Changes to a minibinder against MraZ

The target was the transcriptional regulator MraZ from Eubacteriales.

Target sequence: MYGEFEHTIDSKGRMNFPAKLREELGEHFYISKTIGESCLTVHTEQSWNDLRESLRGKPTKVRLPLERFLFGGACEAEPDKQGRIAIAPALRAYAGLTSEVVVVGMDDHAEIWDKAAYIAYTESVSAEDIAALAEEIGI

Starting binder: SRIRPILIKIRVTTDILKVLIRQFIKAIEEGSSKRKIRKRARMTRRKIRQLRRLIRELIRALNQ

Backbone model:
């Protein structure tokens, strides 16, 4: 999944989802809060199940807070015939979503950002910073 | 609100600064060339200046 797609959210919390990304996500995909970022993660069914499995058997004191954060507020997204999905109020509040949003393809998942927040993020990262980050991981 | 975008910028700048500082220290410990060490120092200094500007911007926004 790749690309940046600008969309709007209506007064009922519904948005048109990019058709290109829907083809890769399939008929059943999941939306959760993102660890470490003020955005939402859009998971394939496979990636969602992998996340569940990665937490299985972990110590209760770290696992339960993570499960409450990730699964307690999550929803299954079922696009309508127009390709619209409903985003729960708690998820919109977590990500600070206003009427203008950006959907970002992240290879194996997508993200949903408030547009102003996404611009603030990208404006804080220079090309020189990207080069340094690439070096950190050997690319 | 005006505060939230500023807070996002501060967090991102801080995360990147941590990486830049680690790379700067590593270059010194490995005995890298003076040119490479100076480059790492300039990148780190530039990011520190960015963080200072963002903190001033936040303080101004809080005083509104």
């Amino acid at each position: 999944m790749y690309g940046e797609f600008e969309h709007t959210i209506d007064s009922k919390g519904r948005m048109n989802f990019p058709a290109k990304l829907r083809e890769e996500l399939g008929e059943h995909f999941y939306i959760s809060k993102t660890i470490g970022e003020s955005c939402l993660t859009v998971h394939t069914e496979q990636s969602w199940n992998d996340l569940r499995e990665s937490l299985r058997g972990k110590p209760t004191k770290v696992r339960l807070p993570l499960e409450r954060f990730l699964f307690g507020g999550a929803c299954e997204a079922e696009p309508d015939k127009q390709g619209r999905i409903a985003i729960a109020p708690a998820l919109r509040a977590y990500a600070g979503l206003t009427s203008e949003v950006v959907v970002v393809g992240m290879d194996d998942h997508a993200e949903i950002w408030d547009k102003a927040a996404y611009i603030a993020y990208t404006e804080s990262v220079s090309a020189e910073d990207i080069a340094a980050l690439a070096e950190e991981i050997g690319i | 609100s005006r505060i939230r975008p500023i807070l996002i910028k501060i967090r991102v700048t801080t995360d990147i600064l941590k990486v830049l500082i680690r790379q700067f220290i590593k270059a010194i410990e490995e005995g890298s060339s003076k040119r490479k060490i100076r480059k790492r120092a300039r990148m780190t200094r530039r990011k520190i200046r960015q963080l200072r500007r963002l903190i001033r911007e936040l303080i101004r926004a809080l005083n509104q």

All structures and binding outcomes here are predictions, with no affinity measurements behind them.

With Ile8 to Glu and Lys47 to Phe, the binder's predicted hold loosened sharply, and no reliable pose emerged. In the baseline, the best design so far, Ile8 on helix 1 lay against the target's Ala117, Ala120 and Tyr121. Lys47 on helix 2 bonded to the target's Ser124 backbone and Asp129. Burying a charge in the nonpolar patch was probably costly, though the changes were not separated.

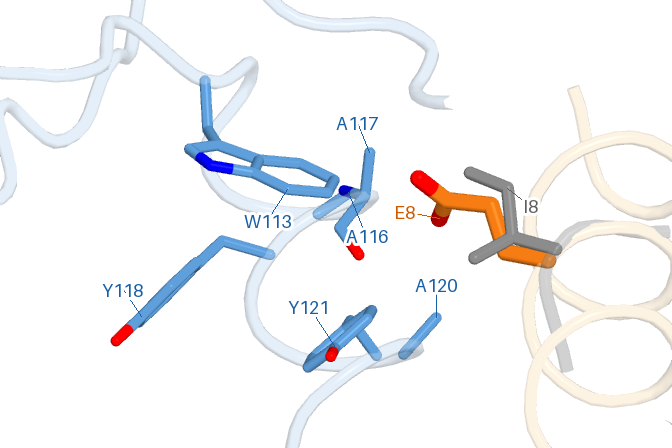
Ile8 to Glu overlaid on the earlier pose near the target's Ala117, Ala120 and Tyr121, with the old side chain gray, the new orange and target residues blue. The close-ups each come from a single predicted structure, whose polar contacts are dashed; some don't hold up in repeat predictions, and the text doesn't count them.

Carrying Lys9 to Arg and Ile16 to Thr, the binder formed a far weaker predicted interaction than the baseline, with no dependable pose. Lys9 had met the target's Ala120 and Glu123, and Ile16 had covered its Val125 and Asp129. Arginine preserves the charge, so the smaller, polar threonine seemed the likelier cause.

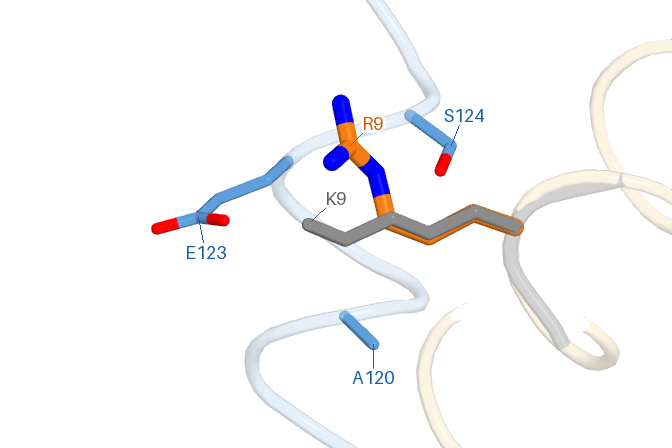
Lys9 to Arg overlaid on the earlier pose near the target's Ala120, Glu123 and Ser124.

The binder was changed by Leu20 to Met, with no net effect on predicted binding. Leucine had only grazed the target's Asp129 and Ala132. Methionine settled against Ala132 while the binder's Gln23 lost its packing there, apparently an even exchange.

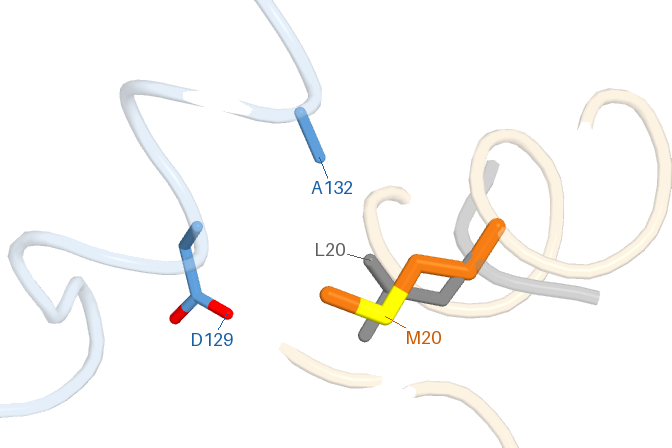
Leu20 to Met beside the target's Asp129 and Ala132.

Once Val12 to Gly and Gln50 to Phe were present, the modelled hold loosened and the pose became uncertain. Val12 had rested against the target's Tyr121 and Ser124, while Gln50 only brushed Ser124. Glycine removes that packing and tends to destabilize helices, although the bulky phenylalanine may also have contributed.

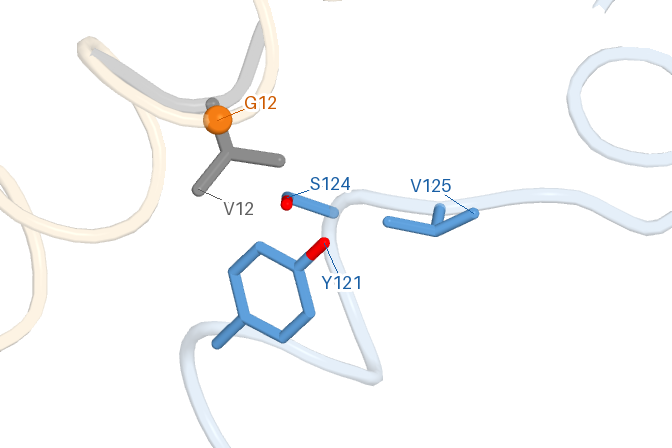
Val12 to Gly near the target's Tyr121, Ser124 and Val125.

For this binder, Arg46 to Asn was predicted to be binding-neutral. The salt bridge from position 46 to the target's Glu128 disappeared, but the binder's Arg42, a helical turn away, took it over, which may have covered the loss.

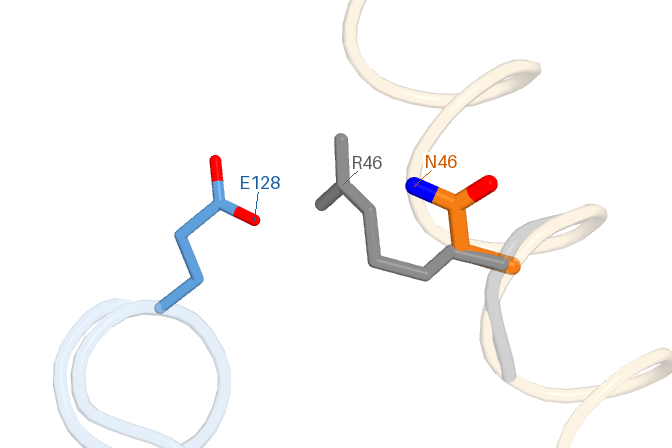
Arg46 to Asn near the target's Glu128.

With Pro5 to Leu, the predicted hold tightened. Proline had scarcely reached the target's Ala120, whereas leucine spread across Ala116, Ala117 and Ala120. Alanines leave a shallow nonpolar surface that a larger hydrophobic side chain can cover, which probably explained the gain. The binder's Gln50 also gained a hydrogen bond to the target's Ser124 backbone, while Lys9 lost its bridge to the target's Glu123. This candidate became the baseline.

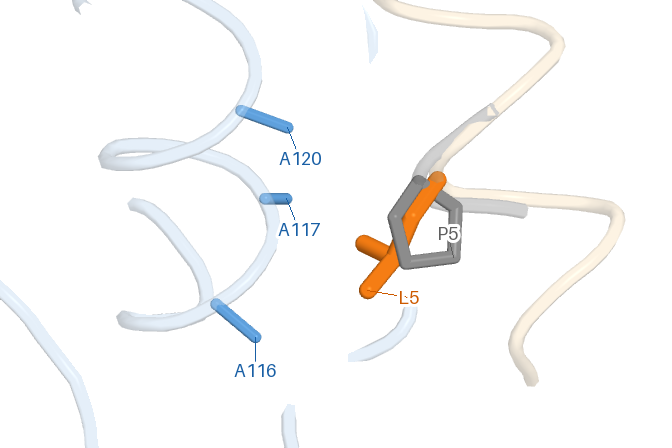
Pro5 to Leu beside the target's Ala116, Ala117 and Ala120.

Carrying Phe24 to Leu and Met43 to His, the binder formed a stronger computed interaction than the baseline. Position 24 made no lasting target contact either way. His43 kept methionine's packing against the target's Glu128 and added a hydrogen bond to Asp129, against which the binder's Lys47 now also rested. A hydrogen bond donor plausibly suited this acidic stretch, but its share was not isolated. Both changes were carried forward.

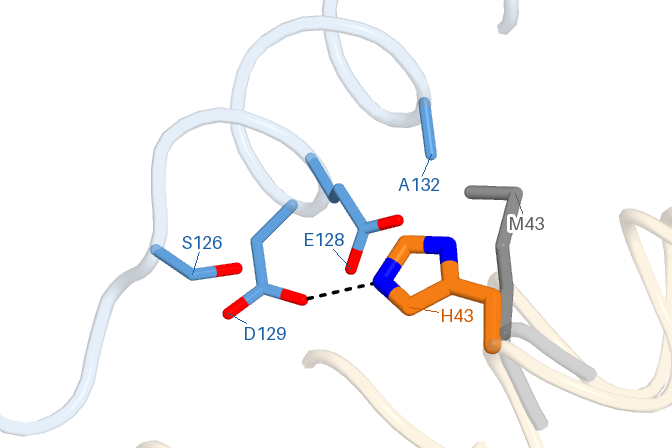
Met43 to His near the target's Glu128 and Asp129.

The binder was changed by Val12 to Met and Arg46 to Lys, and predicted binding was impaired. Lys46 preserved the bridge to the target's Glu128. Met12 kept valine's contacts with the target's Tyr121 and Ser124 and also reached Val125, so the contacts did not explain the decline. The longer side chain may have fitted less comfortably.

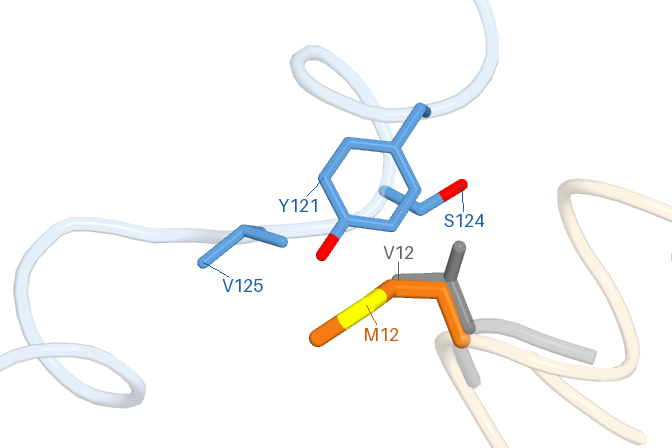
Val12 to Met against the target's Tyr121, Ser124 and Val125.

Once Leu5 to Ser and Lys9 to Ile were present, the expected hold loosened. Ile9 still touched the target's Ala120, but the small, polar Ser5 left the alanine patch uncovered. Nearby, the binder's Arg4, Ile8 and Val12 lost contact with the target's Ala95, Ala117 and Ser124, respectively. This fitted the idea that Leu5 helped seat that end of helix 1.

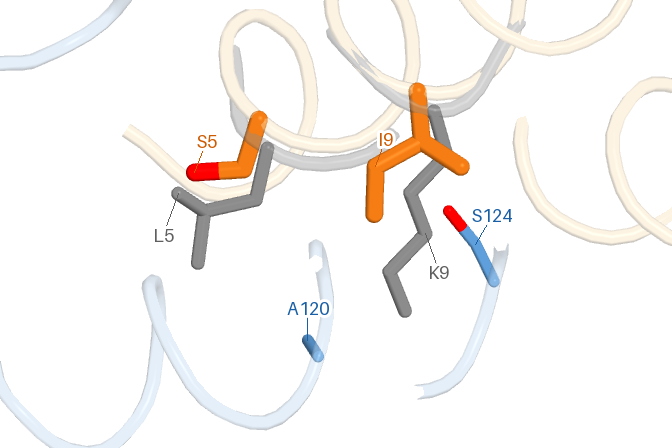
Leu5 to Ser and Lys9 to Ile near the target's Ala120 and Ser124, with the old binder overlaid on the new pose.

For this binder, Ile8 to Gln together with Gln50 to Met hindered predicted binding. Gln8 stayed against the target's Ala117 and bonded to its backbone, but lost isoleucine's contact with Tyr121. Met50 leaned on the target's Ser124 without glutamine's backbone hydrogen bond. Either loss could have mattered, though the result echoed the earlier candidate with a polar residue at position 8.

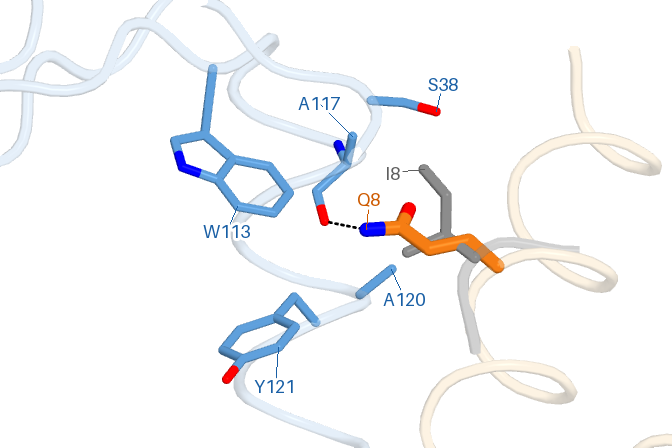
Ile8 to Gln near the target's Ala117, Ala120 and Tyr121.

With Arg40 to Lys and Lys47 to Leu, the predicted hold was essentially unchanged. Lys40 maintained the bridge to the target's Glu135. Leu47 gave up lysine's bonds to the target's Ser124 and Asp129 and only skimmed Asp129, while packing against Ser124 passed from the binder's Val12 to Lys9. Losing the Lys47 bonds therefore seemed insufficient to explain the first candidate's result.

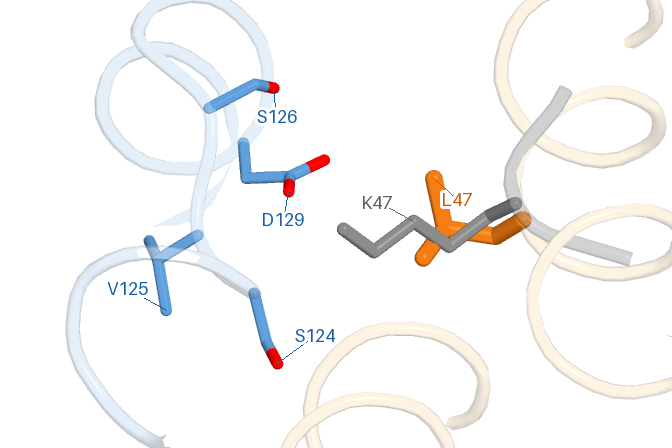
Lys47 to Leu near the target's Ser124 and Asp129.

Carrying Lys36 to His and Arg40 to His, the binder roughly matched the baseline in predicted binding. His36 lost lysine's faint contact with the target's Glu135, and His40 kept only a glancing one in place of a salt bridge. That pairing apparently contributed little, as is common for charges exposed to water.

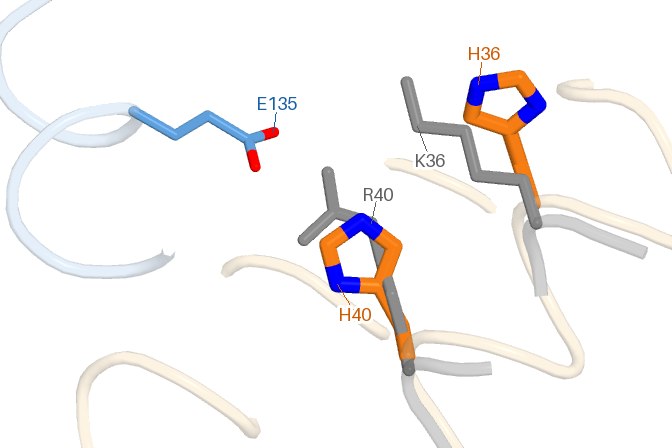
Lys36 to His and Arg40 to His near the target's Glu135.

The binder was changed by Gln23 to Leu, with no net effect on computed binding. Hydrogen bonds to the target's Ala132 backbone and Glu136 gave way to nonpolar contact with Ala132, and the binder's Lys36 gained a bridge to the target's Glu135. These gains may have offset the losses.

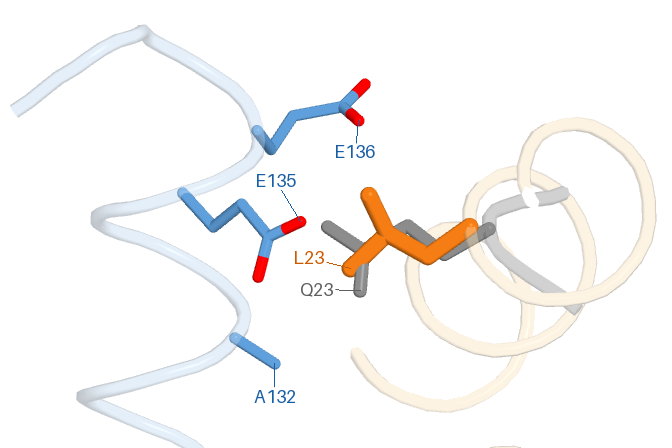
Gln23 to Leu near the target's Ala132, Glu135 and Glu136.

Once Lys26 to Arg and Arg56 to Asp were present, the predicted hold tightened. Lys26 had made no persistent target contact, but arginine, with its longer reach and broad charged tip, formed a salt bridge with the target's Glu136. Position 56 stayed off the interface. The bridge was the visible explanation, though an indirect effect of Asp56 could not be excluded. Both changes entered the baseline.

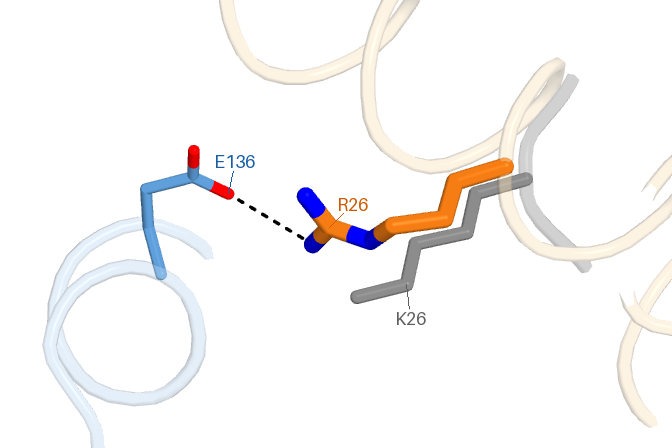
Lys26 to Arg beside the target's Glu136.

For this binder, Thr13 to Val was binding-neutral in the prediction. These similarly shaped side chains both just skirted the target's Ser124, so the hydroxyl apparently had little role.

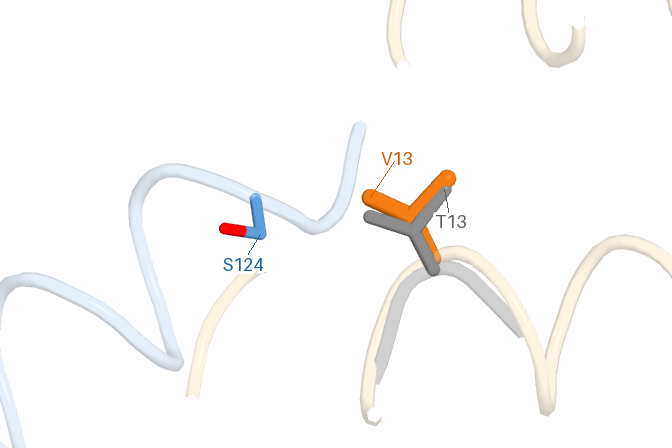
Thr13 to Val near the target's Ser124.

With Lys18 to Gly, the modelled hold stayed about the same. Neither residue engaged the target steadily. The binder's Arg22 lost its bridge to the target's Glu136, perhaps tolerated because Arg26 also paired with that glutamate.

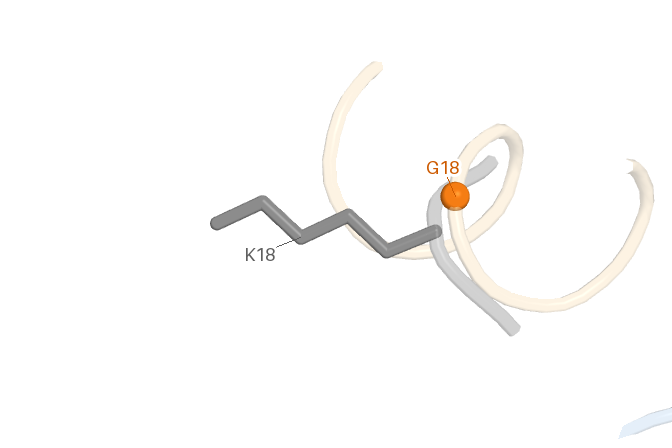
Lys18 to Gly, with no target residue close enough to draw.

Carrying Arg4 to Met and His43 to Lys, the binder formed a far weaker predicted interaction than the baseline. Arg4 had donated hydrogen bonds to the target's backbone at Tyr94 and Ala95, which methionine's side chain cannot do. Lys43 stayed against the target's Glu128 but lost the bond to Asp129, and the binder's Lys47 lost its Ser124 bond and Asp129 packing. Both helices gave up contacts, so neither change could be singled out.

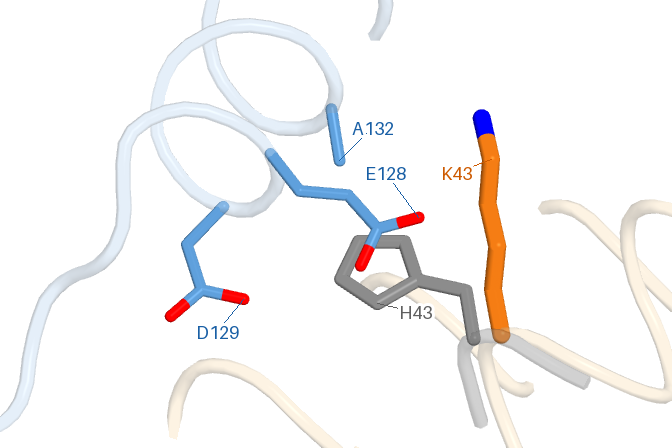
His43 to Lys near the target's Glu128 and Asp129.

The binder was changed by Arg22 to Lys and Arg40 to Ser, with no net effect on predicted binding. Lys22 retained the bridge to the target's Glu136. Ser40 lost contact with the target's Glu135, which paired with the binder's Lys36 instead, again suggesting that Arg40 was dispensable.

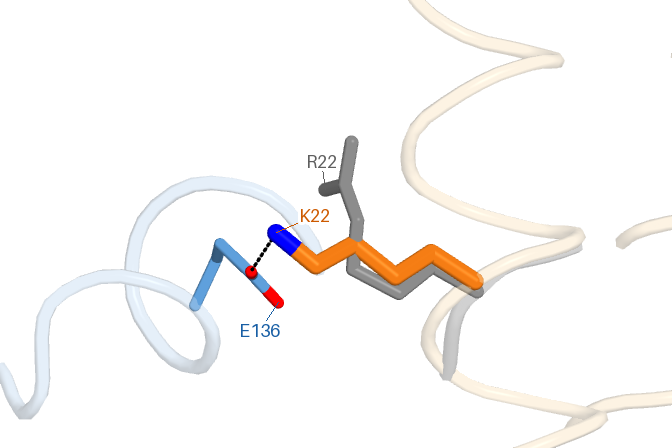
Arg22 to Lys beside the target's Glu136.

The best design carried Pro5 to Leu, Phe24 to Leu, Lys26 to Arg, Met43 to His and Arg56 to Asp. It had a confidently modelled interface and was predicted to bind far better than the starting binder.

Final binder: SRIRLILIKIRVTTDILKVLIRQLIRAIEEGSSKRKIRKRARHTRRKIRQLRRLIDELIRALNQ

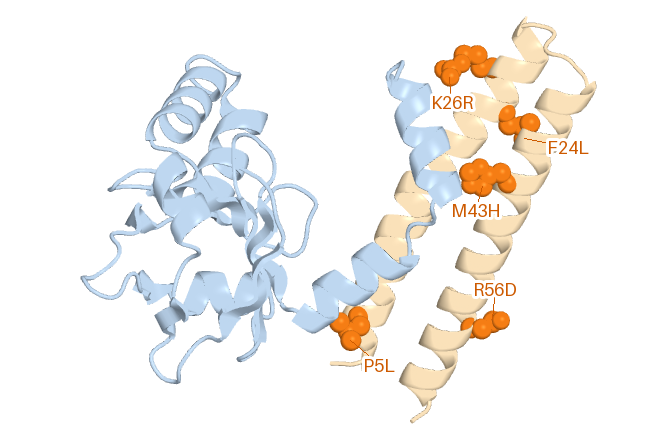
The final complex, with the target pale blue, the binder pale orange and side chains that differ from the start as orange spheres.

The predictions favored a hydrophobic stripe along the binder's helix 1: Leu5 over the target's Ala116, Ala117 and Ala120, Ile8 against Ala117 and Tyr121, Val12 against Tyr121 and Ser124, and Ile16 over Val125. The binder's Val19 continued the stripe to the target's Leu133 but was never varied. Around it, the predictions favored hydrogen bond donors and positive charge: Arg4 for the target's backbone at Tyr94 and Ala95, His43 for Asp129, Arg26 for Glu136, and possibly Gln50 for the Ser124 backbone. Only Leu5 was shown to help on its own, and the other preferences rested on paired changes.

The predictions argued against polar or charged residues at binder positions 5, 8 and 16, against glycine or methionine at 12, and against giving up Arg4 and His43 together. Binder positions 13, 18, 20, 23, 36, 40 and 46 tolerated substitution, and 47 accepted leucine. Salt bridges to the target's Glu128 and Glu135 appeared replaceable, so close nonpolar fit along helix 1 looked like the first thing to preserve.